The target is a bacterial carbonic anhydrase.

Target sequence: MQSSVISSASRFRTEVFPRRGDLYRHLAQNGQQPKALVISCADSRVIPEEIMQSGPGEIFVCRNAGNIVPPTAQFTGGVSASIEYAVVVLGVRDIVICGHSDCGAMKALLQPDSLKTMPNVQAWLRHADAARCVVCESYPDLESKAAARALAMENVALQLNHLRTHASVAARLARGEMTLHGWFFDLETGGLLALDGKKERFVEVAEGAEMPVAVTAAERRVA

Starting minibinder sequence: EEYAAVAESGEIINYLRFFEENGRRKIAIFDRDGRELAQARDTPRGLRALLRLYARGKDVRLERR

Folding the sequences together gives this model.
Amino acid sequence: MQSSVISSASRFRTEVFPRRGDLYRHLAQNGQQPKALVISCADSRVIPEEIMQSGPGEIFVCRNAGNIVPPTAQFTGGVSASIEYAVVVLGVRDIVICGHSDCGAMKALLQPDSLKTMPNVQAWLRHADAARCVVCESYPDLESKAAARALAMENVALQLNHLRTHASVAARLARGEMTLHGWFFDLETGGLLALDGKKERFVEVAEGAEMPVAVTAAERRVA
Amino acid sequence: EEYAAVAESGEIINYLRFFEENGRRKIAIFDRDGRELAQARDTPRGLRALLRLYARGKDVRLERR
């Protein structure tokens, strides 16, 4: 029997599209100009468009297990291509890495036996291994649930560092044309924390206030 | 041994309970509604870590209940 979500796709044109038809036609005719690239977890409970109150065309979304950005390497992948396209072709000036509470990828990284039957997941999560080491060595007093939360937050910071290794991002940061954001979304409360690069910690975002930022070009001048 | 974690505004963000279990000193952290969020060993590092993770990024002081 076909699931309700599969069968519901047949009704999009008649039940959903009419409310936004002029918007969709405009985007088809003129293209997209999203305001930000969002890299979030593929977790079905995390919906970037809902969190950012965004409709079609407003954000460029890349999702994967663990909201991971591999550091730049001699081989390209889907994440690196999505970053380059968003930055070079679409001209986004804001990139968000969004982690979340109760992240299955982070819990699995803390329980390596759980990865033995999933070699591709295991290999993928190695891009978060430095964050795992930080948590295990710096916070040995946390029980497993709290350790996974710490890892999800530490991983956001790590993936922001990996993001800076991508040439298109590095170039725009050096010219003052790019802002990087690290977010943590709490599934149980709906709360959003933002990494404050000056304080080097996640802080609650006051309603209506400017979002704390993780990285601006002014923070990383070598000359 | 129960405490409230109070922000500069005076808002109670969390409650904490210090206790012993199986010969080990522990801290449990709770939300404002009394729901237990997590535990850590009762050390200065463990306390600081719990507050950083669950106090919504606020600087808090502990007040005995």
């Amino acid at each position: 029997m076909q699931s309700s979500v599969i069968s519901s796709a047949s009704r999009f044109r008649t039940e959903v599209f009419p409310r936004r038809g002029d918007l969709y036609r405009h985007l088809a005719q003129n293209g997209q100009q999203p305001k930000a690239l969002v890299i979030s977890c593929a977790d079905s409970r995390v919906i970037p468009e809902e969190i950012m109150q965004s409709g079609p065309g407003e954000i460029f979304v890349c999702r994967n297990a663990g909201n991971i950005v591999p550091p730049t390497a001699q081989f390209t992948g889907g994440v690196s291509a999505s970053i380059e396209y968003a930055v070079v072709v679409l001209g986004v000036r804001d990139i968000v890495i969004c982690g979340h509470s109760d992240c299955g990828a982070m819990k699995a990284l803390l329980q390596p036996d759980s990865l033995k039957t999933m070699p591709n997941v295991q290999a993928w999560l190695r891009h978060a291994d430095a964050a795992r080491c930080v948590v295990c060595e710096s916070y040995p007093d946390l029980e497993s649930k709290a350790a996974a939360r710490a890892l999800a937050m530490e991983n956001v910071a790590l993936q922001l560092n990996h993001l800076r290794t991508h040439a298109s991002v590095a170039a725009r940061l050096a010219r003052g044309e790019m802002t990087l954001h690290g977010w943590f979304f709490d599934l149980e409360t709906g709360g959003l924390l933002a990494l404050d690069g000056k304080k080097e910690r996640f802080v609650e975002v006051a309603e209506g206030a400017e979002m704390p930022v993780a990285v601006t070009a002014a923070e990383r001048r070598v000359a | 041994e129960e405490y409230a974690a109070v922000a500069e505004s005076g808002e109670i963000i969390n409650y904490l309970r210090f206790f012993e279990e199986n010969g080990r000193r522990k801290i449990a952290i709770f939300d404002r509604d009394g729901r237990e969020l997590a535990q850590a060993r009762d050390t200065p590092r463990g306390l600081r870590a719990l507050l950083r993770l669950y106090a919504r990024g606020k600087d808090v002081r502990l007040e005995r209940r």

All structures and binding changes described here come from computation, and none has been confirmed by measurement.

The first mutant carries Q39R, on the binder's fourth strand, where Q39 forms a backbone hydrogen bond with target E143. In the computational screen, Q39R is predicted to strengthen binding. R39 keeps that bond and also lies against E143, while binder A38 gains contact with target A146. A long, positive side chain plausibly suits this acidic neighbor, although no salt bridge appears. This mutant becomes the parent sequence.

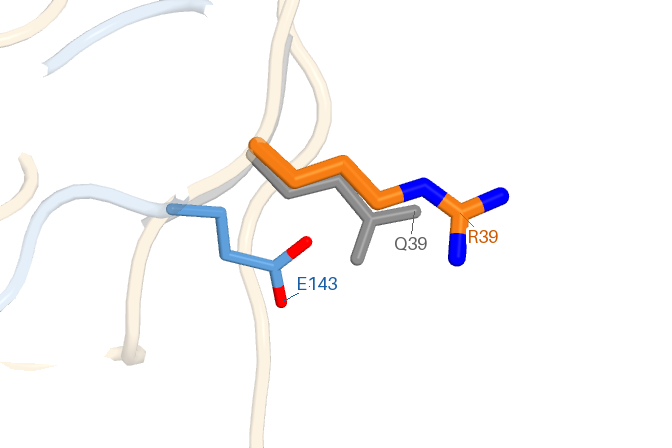
Q39R beside target E143, with the old side chain in gray, the new one in orange and target residues in blue. Throughout, dashed lines are the polar contacts of just the one model drawn; only those that persist from model to model count as bonds in the text.

The next mutant is L37Q+Y54Q. On the fourth strand, L37 has a backbone hydrogen bond to target K145, and in the binder's helix, Y54 rests against target R149. Swapping in both glutamines is expected to leave a much weaker binder. Q37 only grazes K145, Q54 hydrogen-bonds to R149, and binder L53 shifts from target L142 toward M153. The new polar contact probably cannot replace the lost packing, but the swaps' separate effects are unknown.

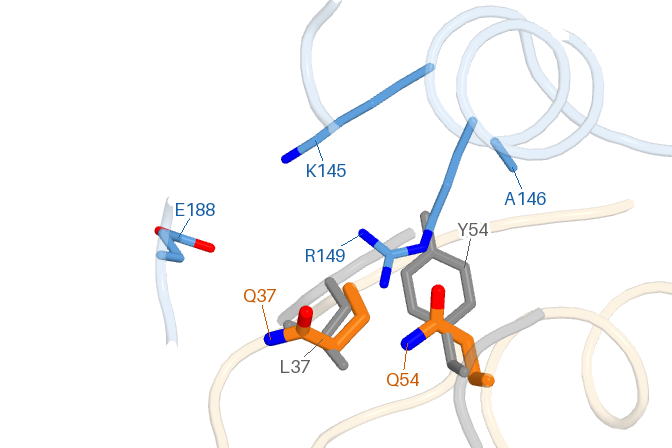
L37Q+Y54Q with target K145, A146, R149 and E188.

K58R alters a binder loop residue that forms a salt bridge with target E204. The prediction is that binding stays about the same. R58 makes the same bridge, so either positive side chain appears to serve. The parent sequence keeps K58.

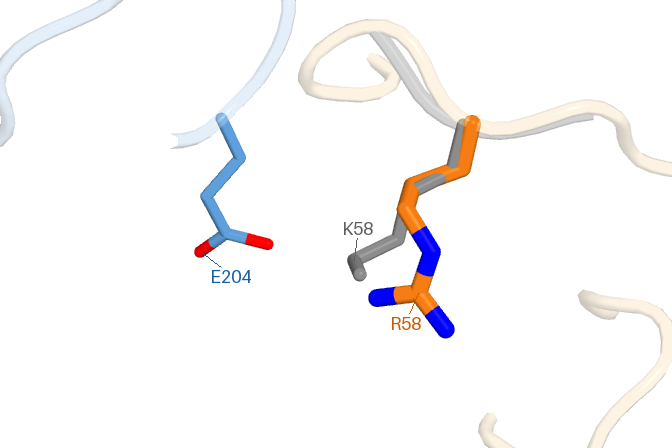
K58R beside target E204.

In R41K+L53D, strand residue R41 starts with a backbone hydrogen bond, close packing and a salt bridge to target D141. Helix residue L53 sits against target L142, A146, R149 and A150. There is reason to expect that the pair makes binding far weaker. K41 loses the salt bridge, and D53 gives up L142 and A146 while reaching target M153. Both the missing bridge and a carboxylate in a largely nonpolar patch could be costly.

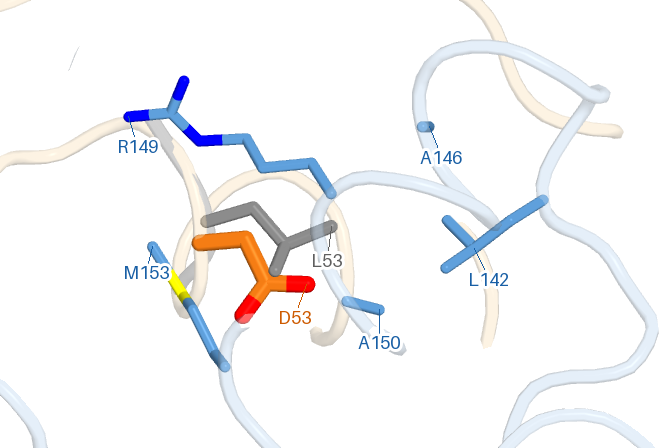
L53D with target L142, A146, R149, A150 and M153.

T43R+G57M changes two loop positions: T43 hydrogen-bonds to target D141, and G57 lightly brushes target R201, F202 and V203. With these swaps, the modelled interaction is severely undermined. R43 forms a salt bridge with D141 while binder R45 loses its own, and M57 finds no lasting contact. The arginine may merely displace an existing partner, and the loop at 57 may need glycine's small size or flexibility.

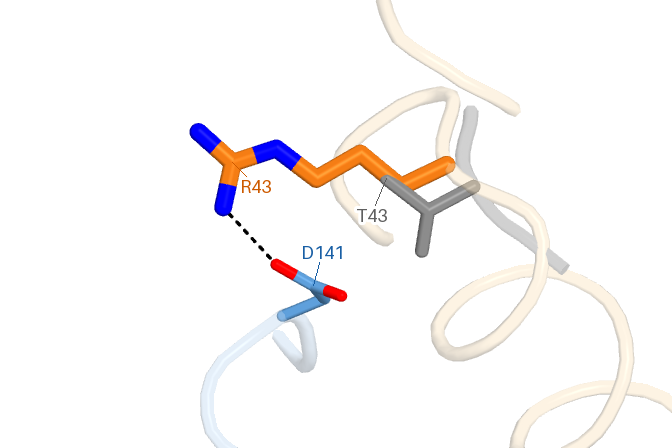
T43R beside target D141.

L53V+Y54I alters adjacent helix residues, the leucine that spans target L142, A146, R149 and A150 and the tyrosine against R149. The predicted direction of binding is downward. V53 keeps R149 and A150 but no longer reaches L142 or A146, and I54 hardly meets R149. The smaller side chains probably leave this surface less well covered.

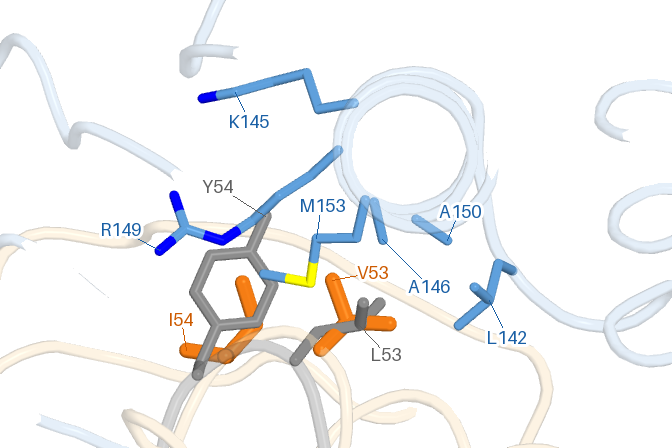
L53V+Y54I with target L142, K145, A146, R149, A150 and M153.

L53I+K58Y replaces the same leucine, along with the lysine that bridges to target E204. The screen predicts that the pair strengthens binding. I53 retains L142, R149 and A150, and Y58 both lies against E204 and hydrogen-bonds to it. Binder Y54 now covers target A146, R52 hydrogen-bonds to target Y139, and R56 reaches target L193. The gain may come from this broader fit, though neither swap can be credited alone. Both join Q39R in the parent sequence.

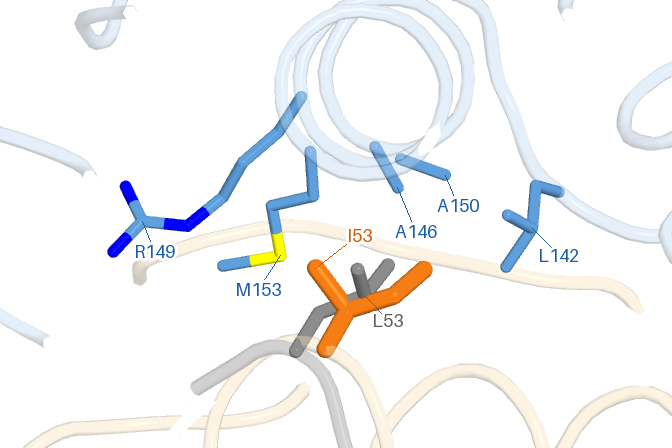
L53I with target L142, A146, R149, A150 and M153.

In A40L+R56A, strand residue A40 starts against target L142. Loop residue R56 touches target L193 and holds E204 through a backbone hydrogen bond and a salt bridge. Making both swaps is expected to give a far weaker binder. The mutant cannot be placed reliably on the target, so its contacts are unknown. Leucine may crowd the strand, and alanine cannot supply the salt bridge.

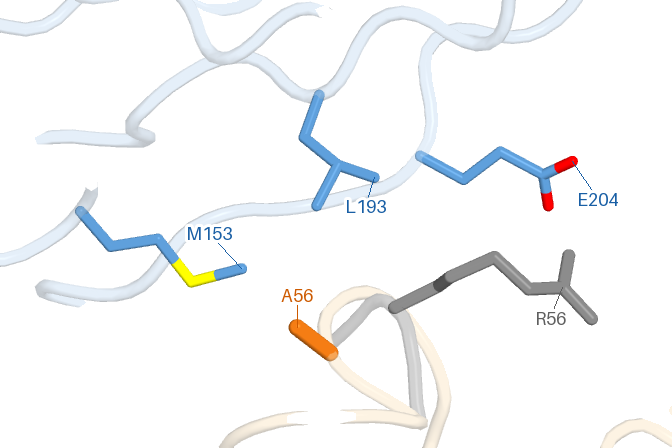
R56A with target M153, L193 and E204.

A49G removes a helix methyl group that sits against target Y139 and L142. The computed result is that binding is essentially unchanged. G49 makes only faint contact with either, and binder R52 loses its hydrogen bond to Y139. Binder R45 trades its salt bridge with target D141 for a hydrogen bond to the backbone of target E137, which may partly compensate. The parent sequence keeps A49.

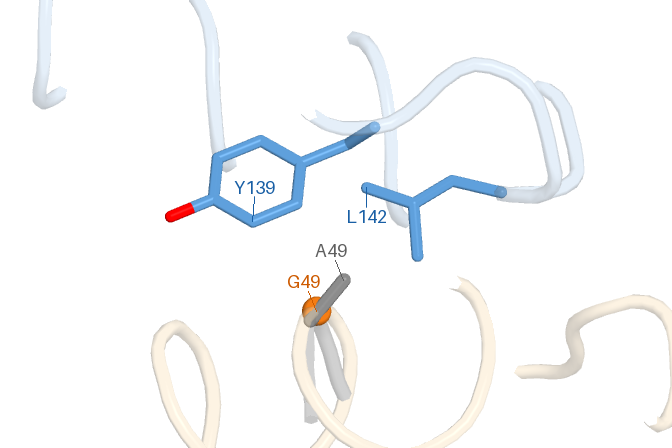
A49G with target Y139 and L142.

R35D+Y54W changes a loop arginine that forms a salt bridge with target E188, and the tyrosine lying over target A146 and R149. There is reason to expect much weaker binding. D35 has no persistent partner, while W54 retains the tyrosine's contacts. Repulsion from E188 or an awkward fit of the larger ring could be responsible, and this mutant does not distinguish them.

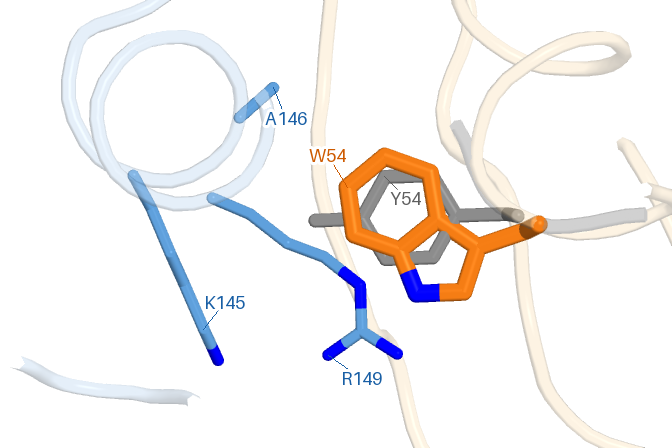
Y54W with target K145, A146 and R149.

R35M replaces that same partner of target E188 on its own. The modelled interaction is largely undisturbed. M35 scarcely reaches E188, which suggests that the salt bridge contributes little and that its loss alone does not explain R35D+Y54W. The parent sequence retains R35.

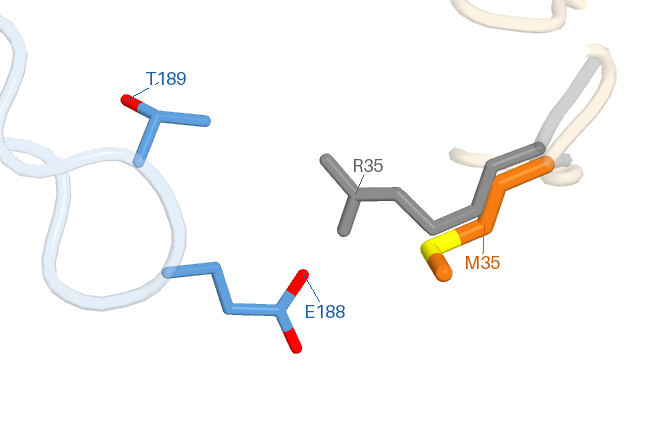
R35M with target E188 and T189.

In I53L+D59E, I53 starts against target L142, R149 and A150, and loop residue D59 has a salt bridge with target R201. The predicted trend in binding is downward. E59 keeps the bridge. L53 leans on target A146 in place of R149, to which it makes a backbone hydrogen bond, and binder Y54 loses A146. Isoleucine may fit better beside the tyrosine, but the longer acid at 59 could equally be the cause.

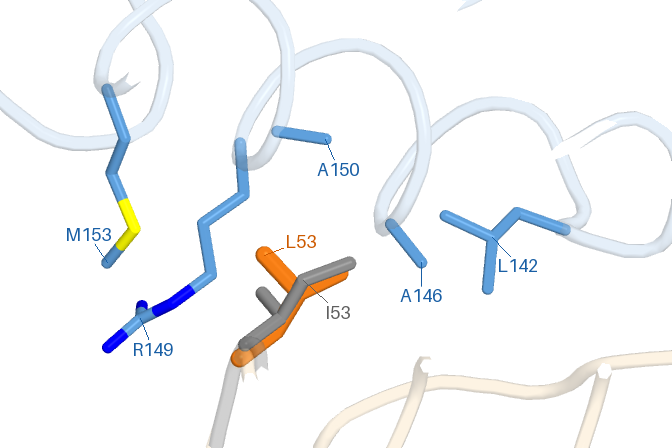
I53L with target L142, A146, R149, A150 and M153.

R39E+R56F replaces the strand arginine alongside target E143 and the loop arginine that touches target L193 and bridges to E204. In the screen, the pair is predicted to weaken binding greatly. Both positions keep their backbone hydrogen bonds, but E39 puts a negative charge near E143, and F56 forfeits the salt bridge, although binder R32 picks one up with E204. Binder A38 and Y54 also lose target A146. A poorer charge match with the target's glutamates is a likely explanation.

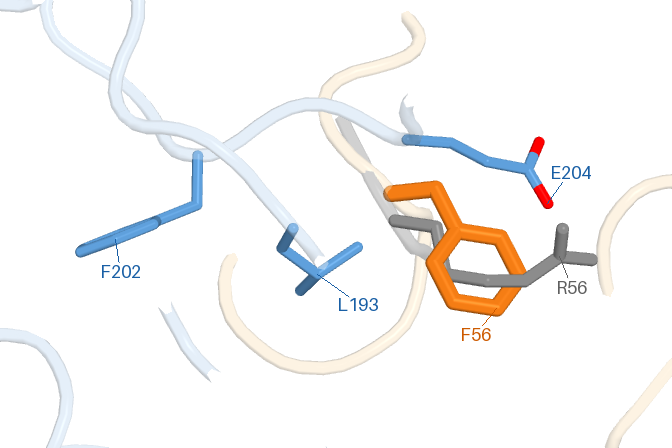
R56F with target L193, F202 and E204.

I53N changes only the helix residue that covers target L142, R149 and A150. Swapping in asparagine is expected to leave a much weaker binder. N53 makes a backbone hydrogen bond to R149 but stays packed against A150 alone, and binder L37 loses its bond to target K145. Together with the aspartate and valine mutants, this suggests that position 53 needs a nonpolar side chain long enough to reach L142.

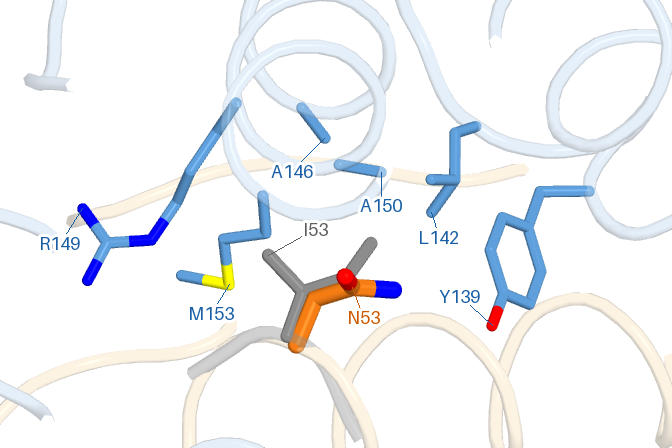
I53N with target Y139, L142, A146, R149, A150 and M153.

A40R replaces the small strand residue that faces target L142. The prediction is that it weakens binding sharply. As with A40L+R56A, no dependable binding arrangement emerges. Position 40 lies between residues that pair with the target's backbone at D141 and E143, so a bulky side chain may hold the chains apart.

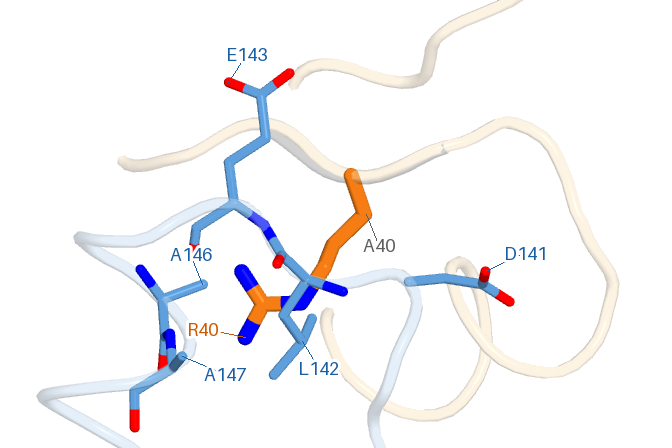
A40R laid onto the parent sequence's pose, with target D141, L142, E143, A146 and A147.

Y54I, now tested alone, replaces the ring that lies over target A146 and R149. There is reason to expect that it makes binding weaker. I54 keeps only R149, binder I53 shifts its packing from R149 to A146, and binder L37 loses its hydrogen bond to target K145. The broad tyrosine ring probably covers this target helix better and steadies the neighboring contacts.

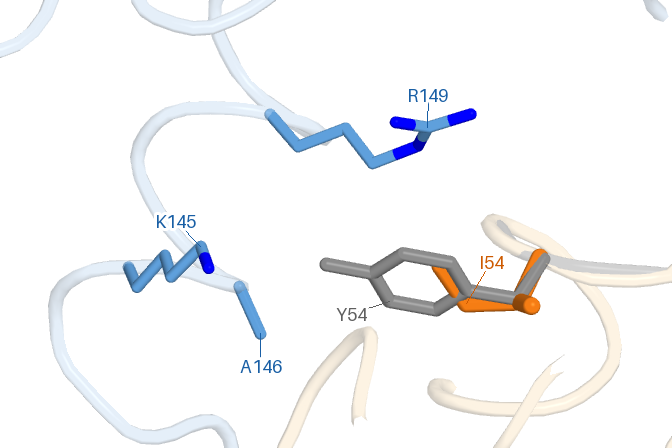
Y54I with target K145, A146 and R149.

K26R+Y54I combines that swap of the tyrosine over target A146 and R149 with one on the third strand, where K26 forms a salt bridge with target E143. The modelled interaction is heavily undermined. R26 keeps the bridge, I54 again touches only R149, and the bond from binder L37 to target K145 is again lost. The decline exceeds that of Y54I alone, which points to an added cost from K26R that the contacts do not explain.

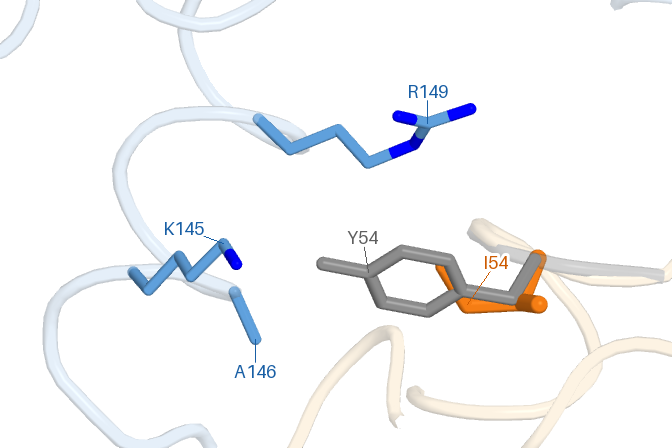
Y54I in the K26R+Y54I mutant, with target K145, A146 and R149.

A40N puts an amide in place of the methyl group against target L142. The predicted direction of binding is downward. N40 still meets L142, but nearby the binder loses the K26 salt bridge to target E143, the L37 bond to K145 and the A38 contact with A146. Even a modest increase in size seems to disturb the strand, consistent with the more severe results for the leucine and arginine mutants.

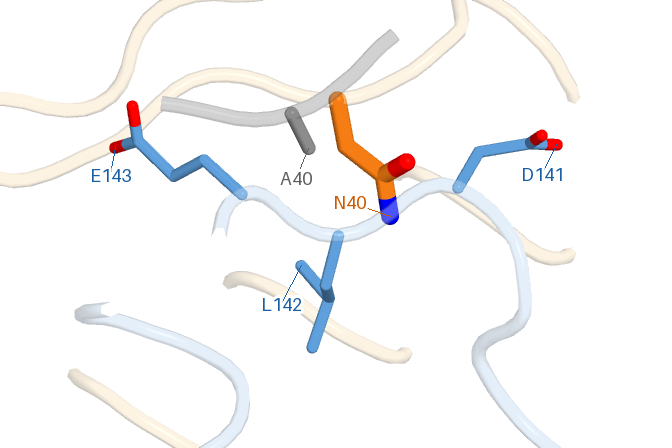
A40N with target D141, L142 and E143.

The best design overall is the parent sequence carrying Q39R+L53I+K58Y. It is predicted to bind far better than the starting design, and its interface is modelled with confidence.

Final sequence: EEYAAVAESGEIINYLRFFEENGRRKIAIFDRDGRELARARDTPRGLRALLRIYARGYDVRLERR

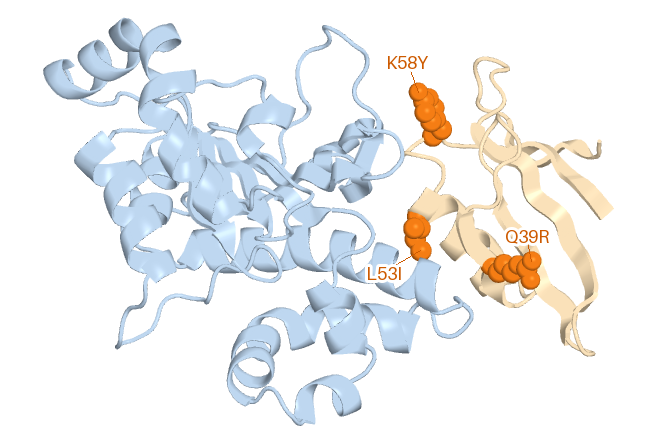
The final complex, with the target in pale blue, the binder in pale orange and the side chains that differ from the start as orange spheres.

The predictions favor a binder strand that pairs, through positions 39 and 41, with the target's backbone at E143 and D141, with a small alanine between them at 40 facing L142. They favor positive side chains around these target acids, most clearly arginine at 39. In the binder's helix, they favor a nonpolar residue such as isoleucine at 53, reaching target L142, R149 and A150, beside tyrosine at 54 over A146 and R149. In the following loop, the favored arrangement has R56 and Y58 on target E204, glycine at 57 and D59 paired with target R201, although the support here comes from combined swaps.

Binder positions 35 and 49 appear more tolerant, accepting methionine and glycine respectively. The predictions argue against enlarging residue 40, putting a short polar side chain at 53 or replacing the tyrosine at 54. Less directly, they also disfavor placing acids beside the target's glutamates and giving up the arginine at 56.